A helical minibinder against a NUDIX hydrolase

The starting design was an 82-residue minibinder that laid its third and fourth helices across a NUDIX hydrolase from the Terrabacteria group. All structures and binding effects described here were computed from modeled interfaces, and none was measured.

Target sequence: MNTHCSYCGTAFAPDQPWPRACADCGNTSYRNPLPVAVILLPVDEGLLVQRRDIEPRRGELALPGGFIEVGESWQEAAVRELREETGVRTDVAGVRLFDALSAPDGTVLIFGLAAWTPSTALPPVAATAEATEFLVIDQAQELAFPLHTQVVARYFNGG

Starting binder sequence: MSYEEYLNMTSAERRQAHQQQEQQEEQWFNAQLQKAIDLKKAGKNAEADAVVVEILEATNTMLVEQVGKFMKALREFKRKYQ

Backbone model:
């Protein structure tokens, strides 16, 4: 994918540094970190998590989240991913920035804190394409991804 | 505080306003939690539950770094007085 000029299709040298100037058309191609939105949804006195049903880390718990698409805000992406992965809905307007972190692979994760939701307002638990269930955790614990674990620990420990 | 006031503040002034809001939120939370405790001790469980819901809804406008510790305190309250 990143081996050819995005404008004219001419191949780049395999080790050409980024950003890449095209020898044929003169345009510059860029490679940007991938943006991910992740949501912390307070439910009663805990946080909503999901049990993954896709690789990597199938069967482990994670916060809902996914890539931010062109044409939506990071808050919209967080809410959309929550709905798609768990069926749970929340108002985009209630999502506040909680933390932003970079993963070692260059991914940028934006963690949003959603408005508190009573457990009685949640839909029945149902599997989705990406998760077998959602549940509420009431204390810090290890999750599928180290940055999720870090953010959840920060949330539960007040810091 | 208005958006205009925030934009005209120095970094030090913003830190002070943040600390003041933090302190005000903690004072309010402690007072409401004590109210819920008093209601539980008086056997007024439904009224205590209503105070807890009021606290939870209020977290929607609180400083985000405060929400987790208030939730922790509410979990401890629920465990002790249920």
């Amino acid at each position: 994918m990143n081996t050819h000029c995005s404008y004219c299709g001419t191949a780049f040298a395999p080790d050409q540094p980024w950003p890449r100037a095209c020898a044929d058309c003169g345009n510059t191609s860029y490679r940007n970190p991938l943006p991910v939105a992740v949501i912390l949804l307070p439910v009663d006195e805990g946080l909503l998590v999901q049990r993954r049903d896709i690789e990597p880390r199938r069967g482990e718990l994670a916060l809902p989240g996914g890539f931010i698409e062109v044409g939506e805000s990071w808050q919209e992406a967080a809410v959309r991913e929550l709905r798609e992965e768990t069926g749970v809905r929340t108002d985009v307007a209630g999502v506040r920035l909680f933390d932003a972190l970079s993963a070692p692979d260059g991914t940028v994760l934006i963690f949003g804190l959603a408005a508190w939701t009573p457990s009685t307002a949640l839909p029945p638990v149902a599997a989705t394409a990406e998760a077998t269930e959602f549940l509420v955790i009431d204390q810090a614990q290890e999750l599928a991804f180290p940055l999720h674990t870090q953010v959840v620990a920060r949330y539960f420990n007040g810091g | 505080m208005s958006y205009e006031e925030y934009l005209n503040m120095t970094s030090a002034e913003r830190r002070q306003a943040h600390q003041q809001q933090e302190q005000q939120e903690e004072q309010w939370f402690n007072a409401q939690l004590q109210k819920a405790i008093d209601l539980k001790k008086a056997g007024k469980n439904a009224e205590a539950d209503a105070v807890v819901v009021e606290i939870l809804e209020a977290t929607n406008t609180m400083l985000v770094e405060q929400v987790g510790k208030f939730m922790k305190a509410l979990r401890e309250f629920k465990r002790k007085y249920q």

On binder helix 3, Leu56 and Glu57 rested against target Trp116. Binder Thr59, Asn60 and Met62 made backbone hydrogen bonds to target Arg96, and Asn60 also bonded to the Trp116 backbone. On helix 4, Val64 and Val67 covered a patch of target Phe98, Leu113 and Tyr155, while Arg75 and Lys78 reached target Glu45. Each variant was compared with its parent, the best design up to that point.

The first variant combined Glu57 to Lys, Val67 to Gln and Gly68 to Ser, and was predicted to bind far more loosely than the parent. It had no reliable pose. A polar amide against target Leu113 and Tyr155 may have been costly, but the three effects could not be separated.

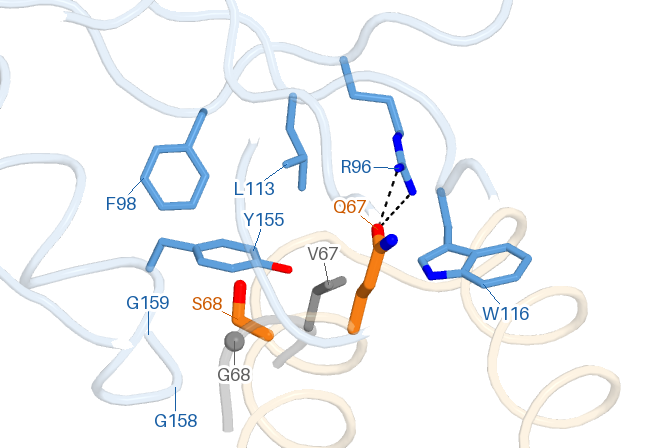
Val67 to Gln and Gly68 to Ser near target Phe98, Leu113 and Tyr155, with old side chains gray, new ones orange and target residues blue. Here and below, any dashes link polar atoms that lie close in one sampled model; the discussion ignores those that don't recur across predictions.

For Val52 to His, on helix 3, expected binding was much weaker than the parent's. The valine had only grazed target Glu45, and the variant could not be placed with confidence, so the contacts left this large loss unexplained.

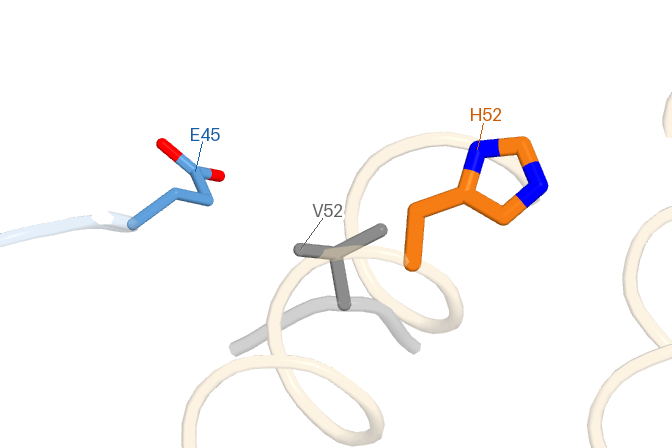
Val52 to His, overlaid on the parent's pose beside target Glu45.

When Thr61 to Ser, Leu74 to Met and Lys78 to Glu were modeled together, the complex was strongly destabilized, with no settled arrangement. The first two positions had been marginal contacts, but Lys78 had formed a salt bridge with target Glu45. Setting two carboxylates face to face was a plausible cause.

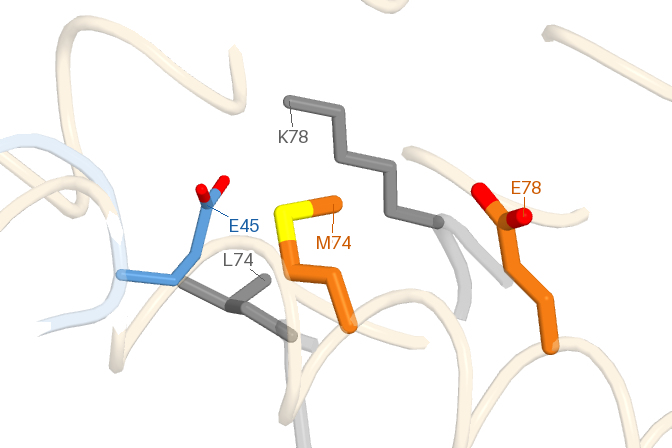
Lys78 to Glu and Leu74 to Met, overlaid on the parent's pose near target Glu45.

The computed effect of Lys69 to Gln was essentially flat, and the parent was retained. Either side chain at this helix 4 position only brushed target Gly158, so the charge seemed to contribute little.

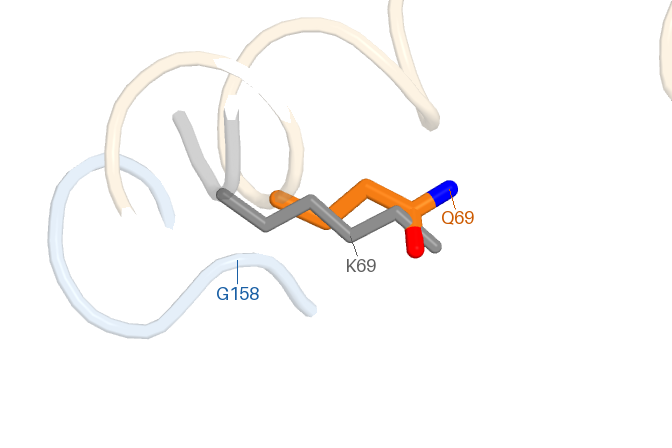
Lys69 to Gln beside target Gly158.

With Val64 to Pro, the binder was predicted to hold the target far more tightly, and this variant became the parent. Valine had touched target Arg96, Phe98 and Leu113, whereas proline kept only Arg96, so added packing did not explain the gain. Proline is often comfortable in the first turn of a helix, and it may have steadied the start of helix 4.

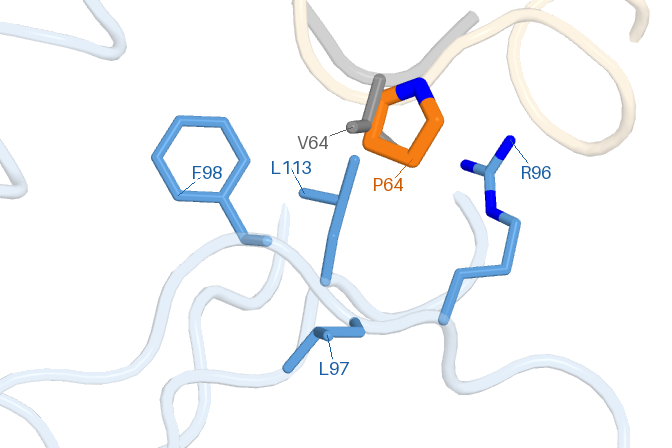
Val64 to Pro with target Arg96, Phe98 and Leu113.

For Glu65 to Asp, expected binding was on par with the parent's, and the mutation was set aside. The shorter acid on helix 4 turned several glancing contacts into a salt bridge with target Arg154 and packing against Gly159. Exposed ion pairs often gain little because water competes for both partners.

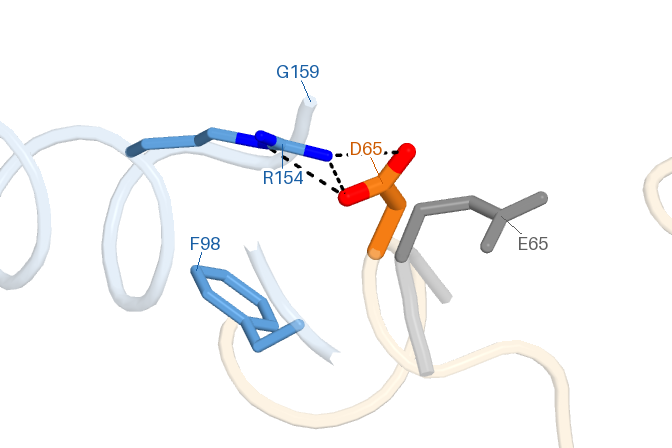
Glu65 to Asp with target Phe98, Arg154 and Gly159.

Modeling Gln21 to Arg left the complex about as stable as before, and the parent stood. This position lay on helix 2, where neither residue made lasting contact with the target.

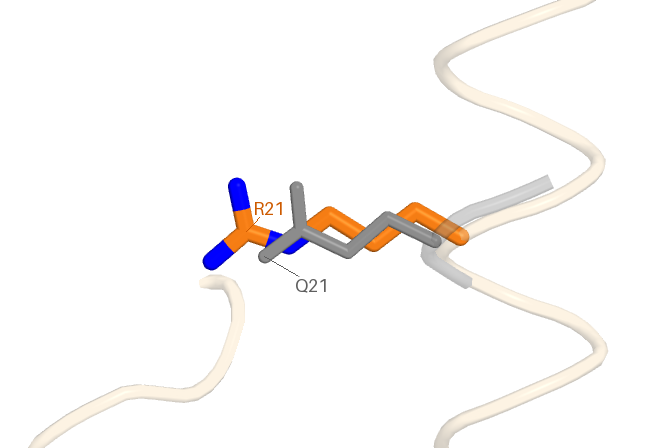
Gln21 to Arg, with no target residue near enough to draw.

Val52 to Phe, Met71 to Asp and Arg75 to Trp together were computed to be strongly negative for binding, and no dependable pose emerged. In the parent, Met71 had lain against target Glu45 and Trp116, and Arg75 had bonded to the backbones of target Glu45 and Asp138. An acid beside Glu45 and the loss of those bonds were both suspects.

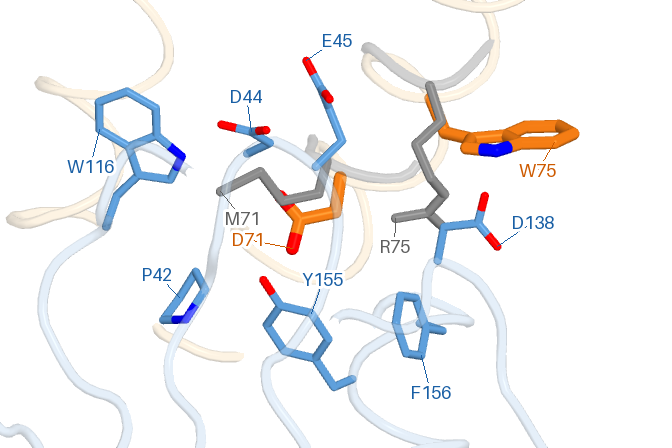
Arg75 to Trp and Met71 to Asp, overlaid on the parent's pose near target Glu45, Trp116 and Asp138.

Carrying Glu57 to Ala, Val67 to Thr and Arg75 to Phe, the binder was predicted to bind much as before, and the parent was kept. Ala57 lost a faint contact with target Trp116, and Thr67 held target Tyr155 but let go of Leu113. Phe75 traded the arginine's hydrogen bonds for packing against target Asp44, Glu45 and Trp116, while binder Arg79 gained a salt bridge to Glu45. Gains and losses apparently balanced.

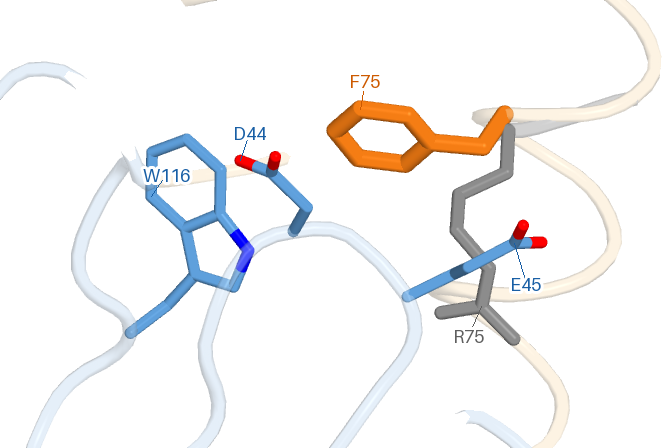
Arg75 to Phe near target Asp44, Glu45 and Trp116, with the parent overlaid on the new pose.

For Pro64 to Lys, expected binding fell far below the parent's. Proline had rested against target Arg96, and the lysine variant found no convincing placement. Lysine would remove the ring's backbone restraint and bring a positive charge toward that arginine, either of which could hurt.

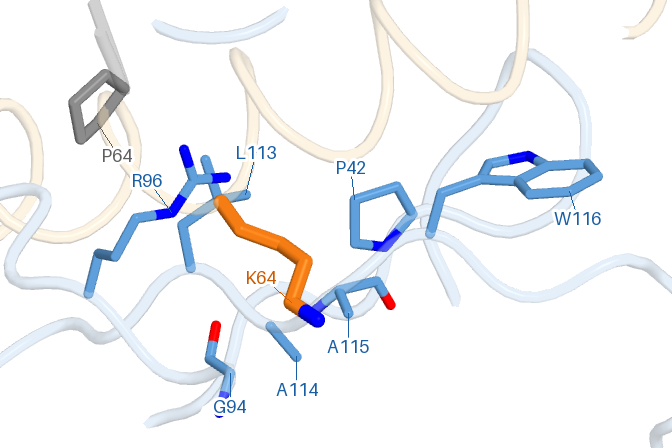
Pro64 to Lys, overlaid on the parent's pose near target Arg96, Leu113 and Trp116.

When Glu57 to Asp was modeled, the complex was destabilized. Both acids only skimmed target Trp116, so the contacts offered no explanation. Aspartate's poorer fit to helical structure might have weakened helix 3.

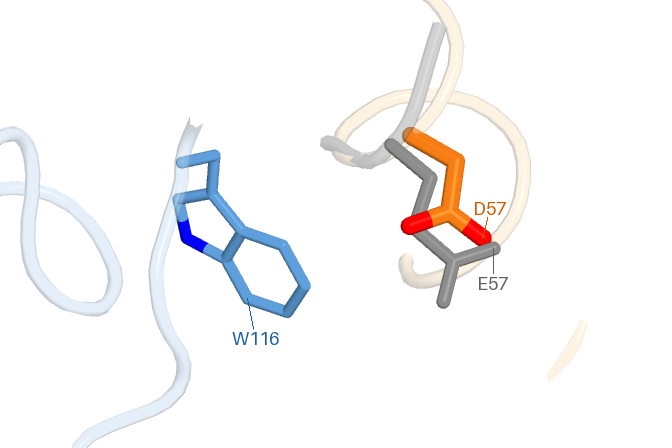
Glu57 to Asp beside target Trp116.

The computed effect of Gly68 to Ala was positive for binding, and it joined Pro64 in the new parent. Glycine had scarcely reached target Tyr155 and Phe156, but alanine nestled against Phe98, Tyr155 and Gly158. The methyl group probably filled a small gap while favoring the helix. Nearby, binder Met71 took over from Val67 on target Tyr155, Lys72 gained a hydrogen bond to the backbone of target Asn157, and Arg75 released target Asp138.

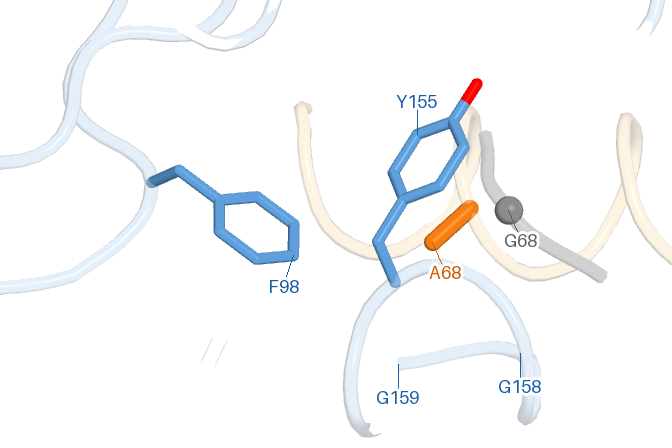
Gly68 to Ala with target Phe98, Tyr155 and Gly158.

With Leu56 to Asn, Asn60 to Tyr and Thr61 to Tyr, the binder was predicted to bind far more loosely. Its position on the target was uncertain. The changes removed a hydrophobic partner of target Trp116 and the amide that had bonded to its backbone, while adding two bulky rings at the end of helix 3. Any of these could have contributed.

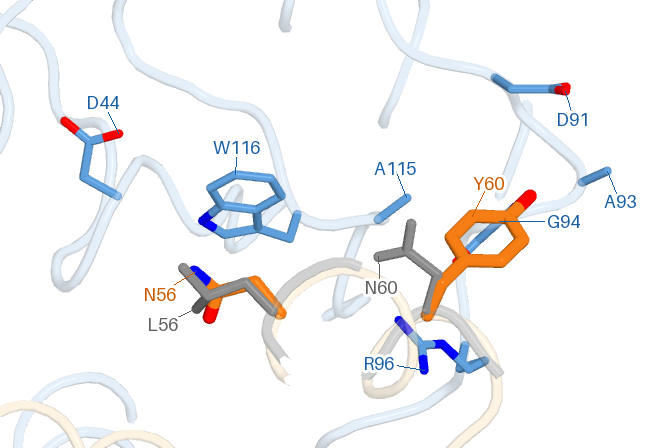
Asn60 to Tyr and Leu56 to Asn, overlaid on the parent's pose near target Arg96, Ala115 and Trp116.

For Arg14 to Gln, Leu56 to Lys and Glu65 to Asp together, expected binding was stronger than the parent's, and all three were carried forward. Lys56 preserved the packing against target Trp116 and added a salt bridge to target Glu45, which binder Met71 no longer touched. Asp65 again paired with target Arg154, while position 14 on helix 2 made no persistent contact. Since Asp65 alone had been neutral earlier, Lys56 was a plausible contributor, though it was not isolated here.

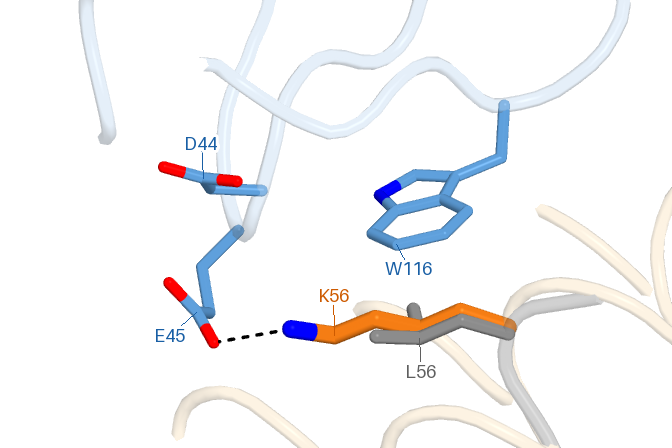
Leu56 to Lys with target Asp44, Glu45 and Trp116.

Modeling Met71 to Pro greatly destabilized the complex and left no trustworthy pose. Methionine had lain against target Tyr155. Proline would lack that reach and, well inside helix 4, would probably disrupt the backbone hydrogen bonding too.

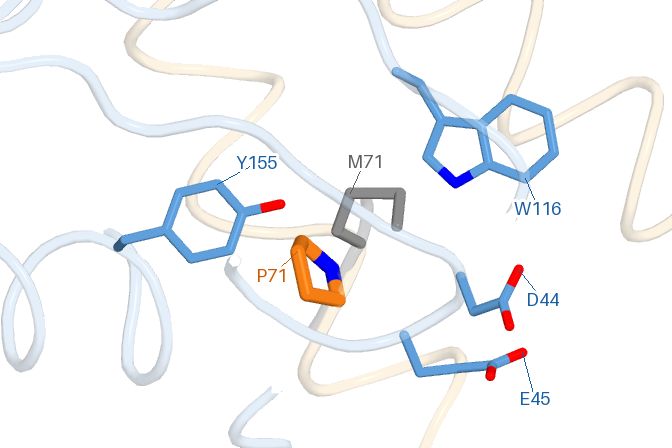
Met71 to Pro with target Glu45, Trp116 and Tyr155.

Lys56 to Gln was computed to be neutral for binding, so lysine stayed. Glutamine remained against target Trp116 and replaced the salt bridge with hydrogen bonds to target Glu45 and the Asp44 backbone. A long polar side chain therefore seemed sufficient, even without a charge.

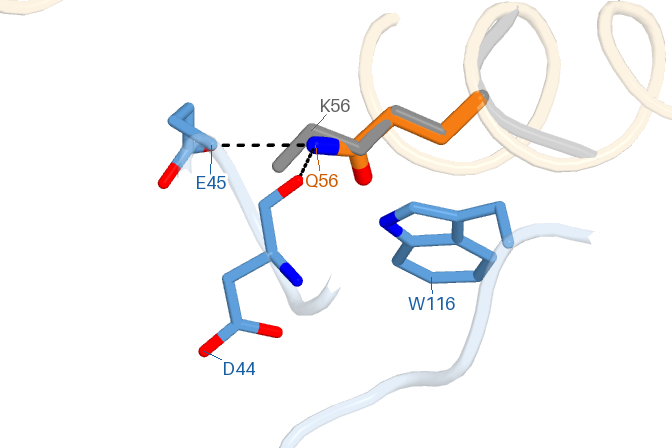
Lys56 to Gln with target Asp44, Glu45 and Trp116.

With Val53 to Met, Met71 to Ala and Lys72 to Thr, the binder was predicted to bind more loosely. Position 53 still met target Trp116, but Ala71 hardly reached target Tyr155. Thr72 bonded to the backbone of target Phe156, giving up the lysine's contacts with Asn157 and Gly158. Shortening two side chains on helix 4 was a likely cause, although their shares were unknown.

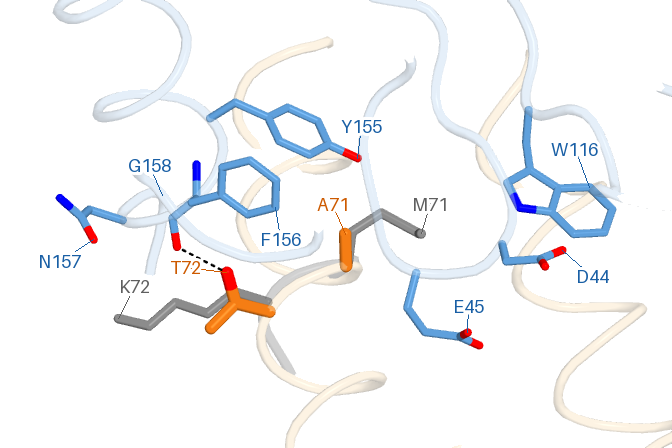
Lys72 to Thr and Met71 to Ala with target Tyr155, Phe156, Asn157 and Gly158.

For Glu57 to Ile, expected binding roughly matched the parent's, and the mutation was not kept. Both side chains leaned on target Trp116, suggesting that this contact did not require the carboxylate.

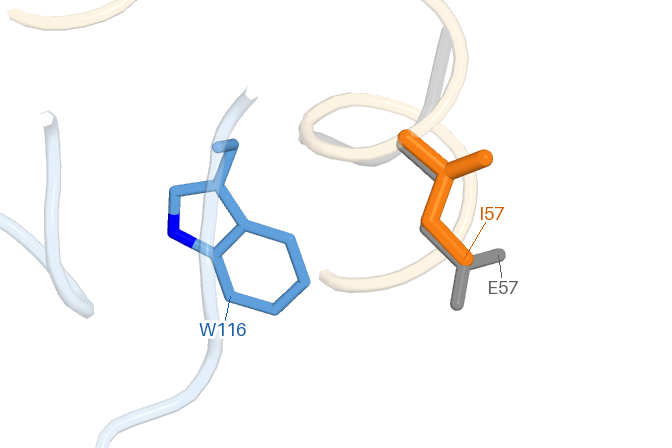
Glu57 to Ile beside target Trp116.

The best design overall carried Arg14 to Gln, Leu56 to Lys, Val64 to Pro, Glu65 to Asp and Gly68 to Ala. It was predicted to bind far better than the starting design, through a confidently modeled interface.

Final binder sequence: MSYEEYLNMTSAEQRQAHQQQEQQEEQWFNAQLQKAIDLKKAGKNAEADAVVVEIKEATNTMLPDQVAKFMKALREFKRKYQ

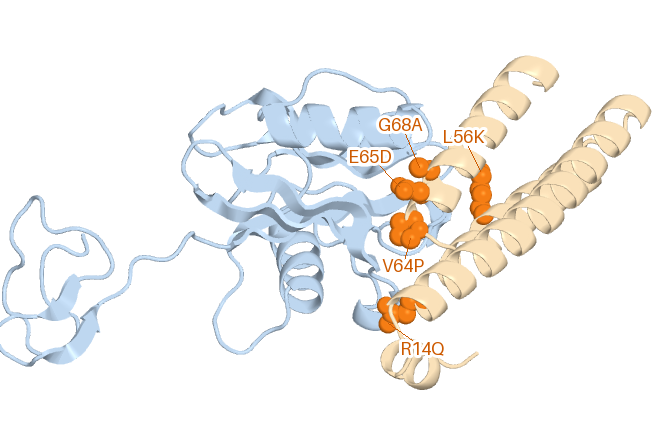
The final complex, with the target pale blue, the binder pale orange and the side chains changed from the start as orange spheres.

Against this target, the predictions most clearly favored proline at binder position 64, near the start of helix 4, and alanine at 68, facing target Tyr155. They also supported a long lysine or glutamine at 56, spanning target Trp116 and Glu45. The favored designs kept Asn60 and the backbone bonds to target Arg96, with Met71 and Lys72 available to the target's C-terminal region and Arg75 and Lys78 beside its Glu45, although most evidence for these came from combined mutations. Positions 21, 65 and 69 tolerated the changes tried, and 57 accepted isoleucine. The predictions argued against histidine at 52, aspartate at 57, lysine at 64 and proline at 71, and less directly against acids near target Glu45 or bulky rings at the end of helix 3.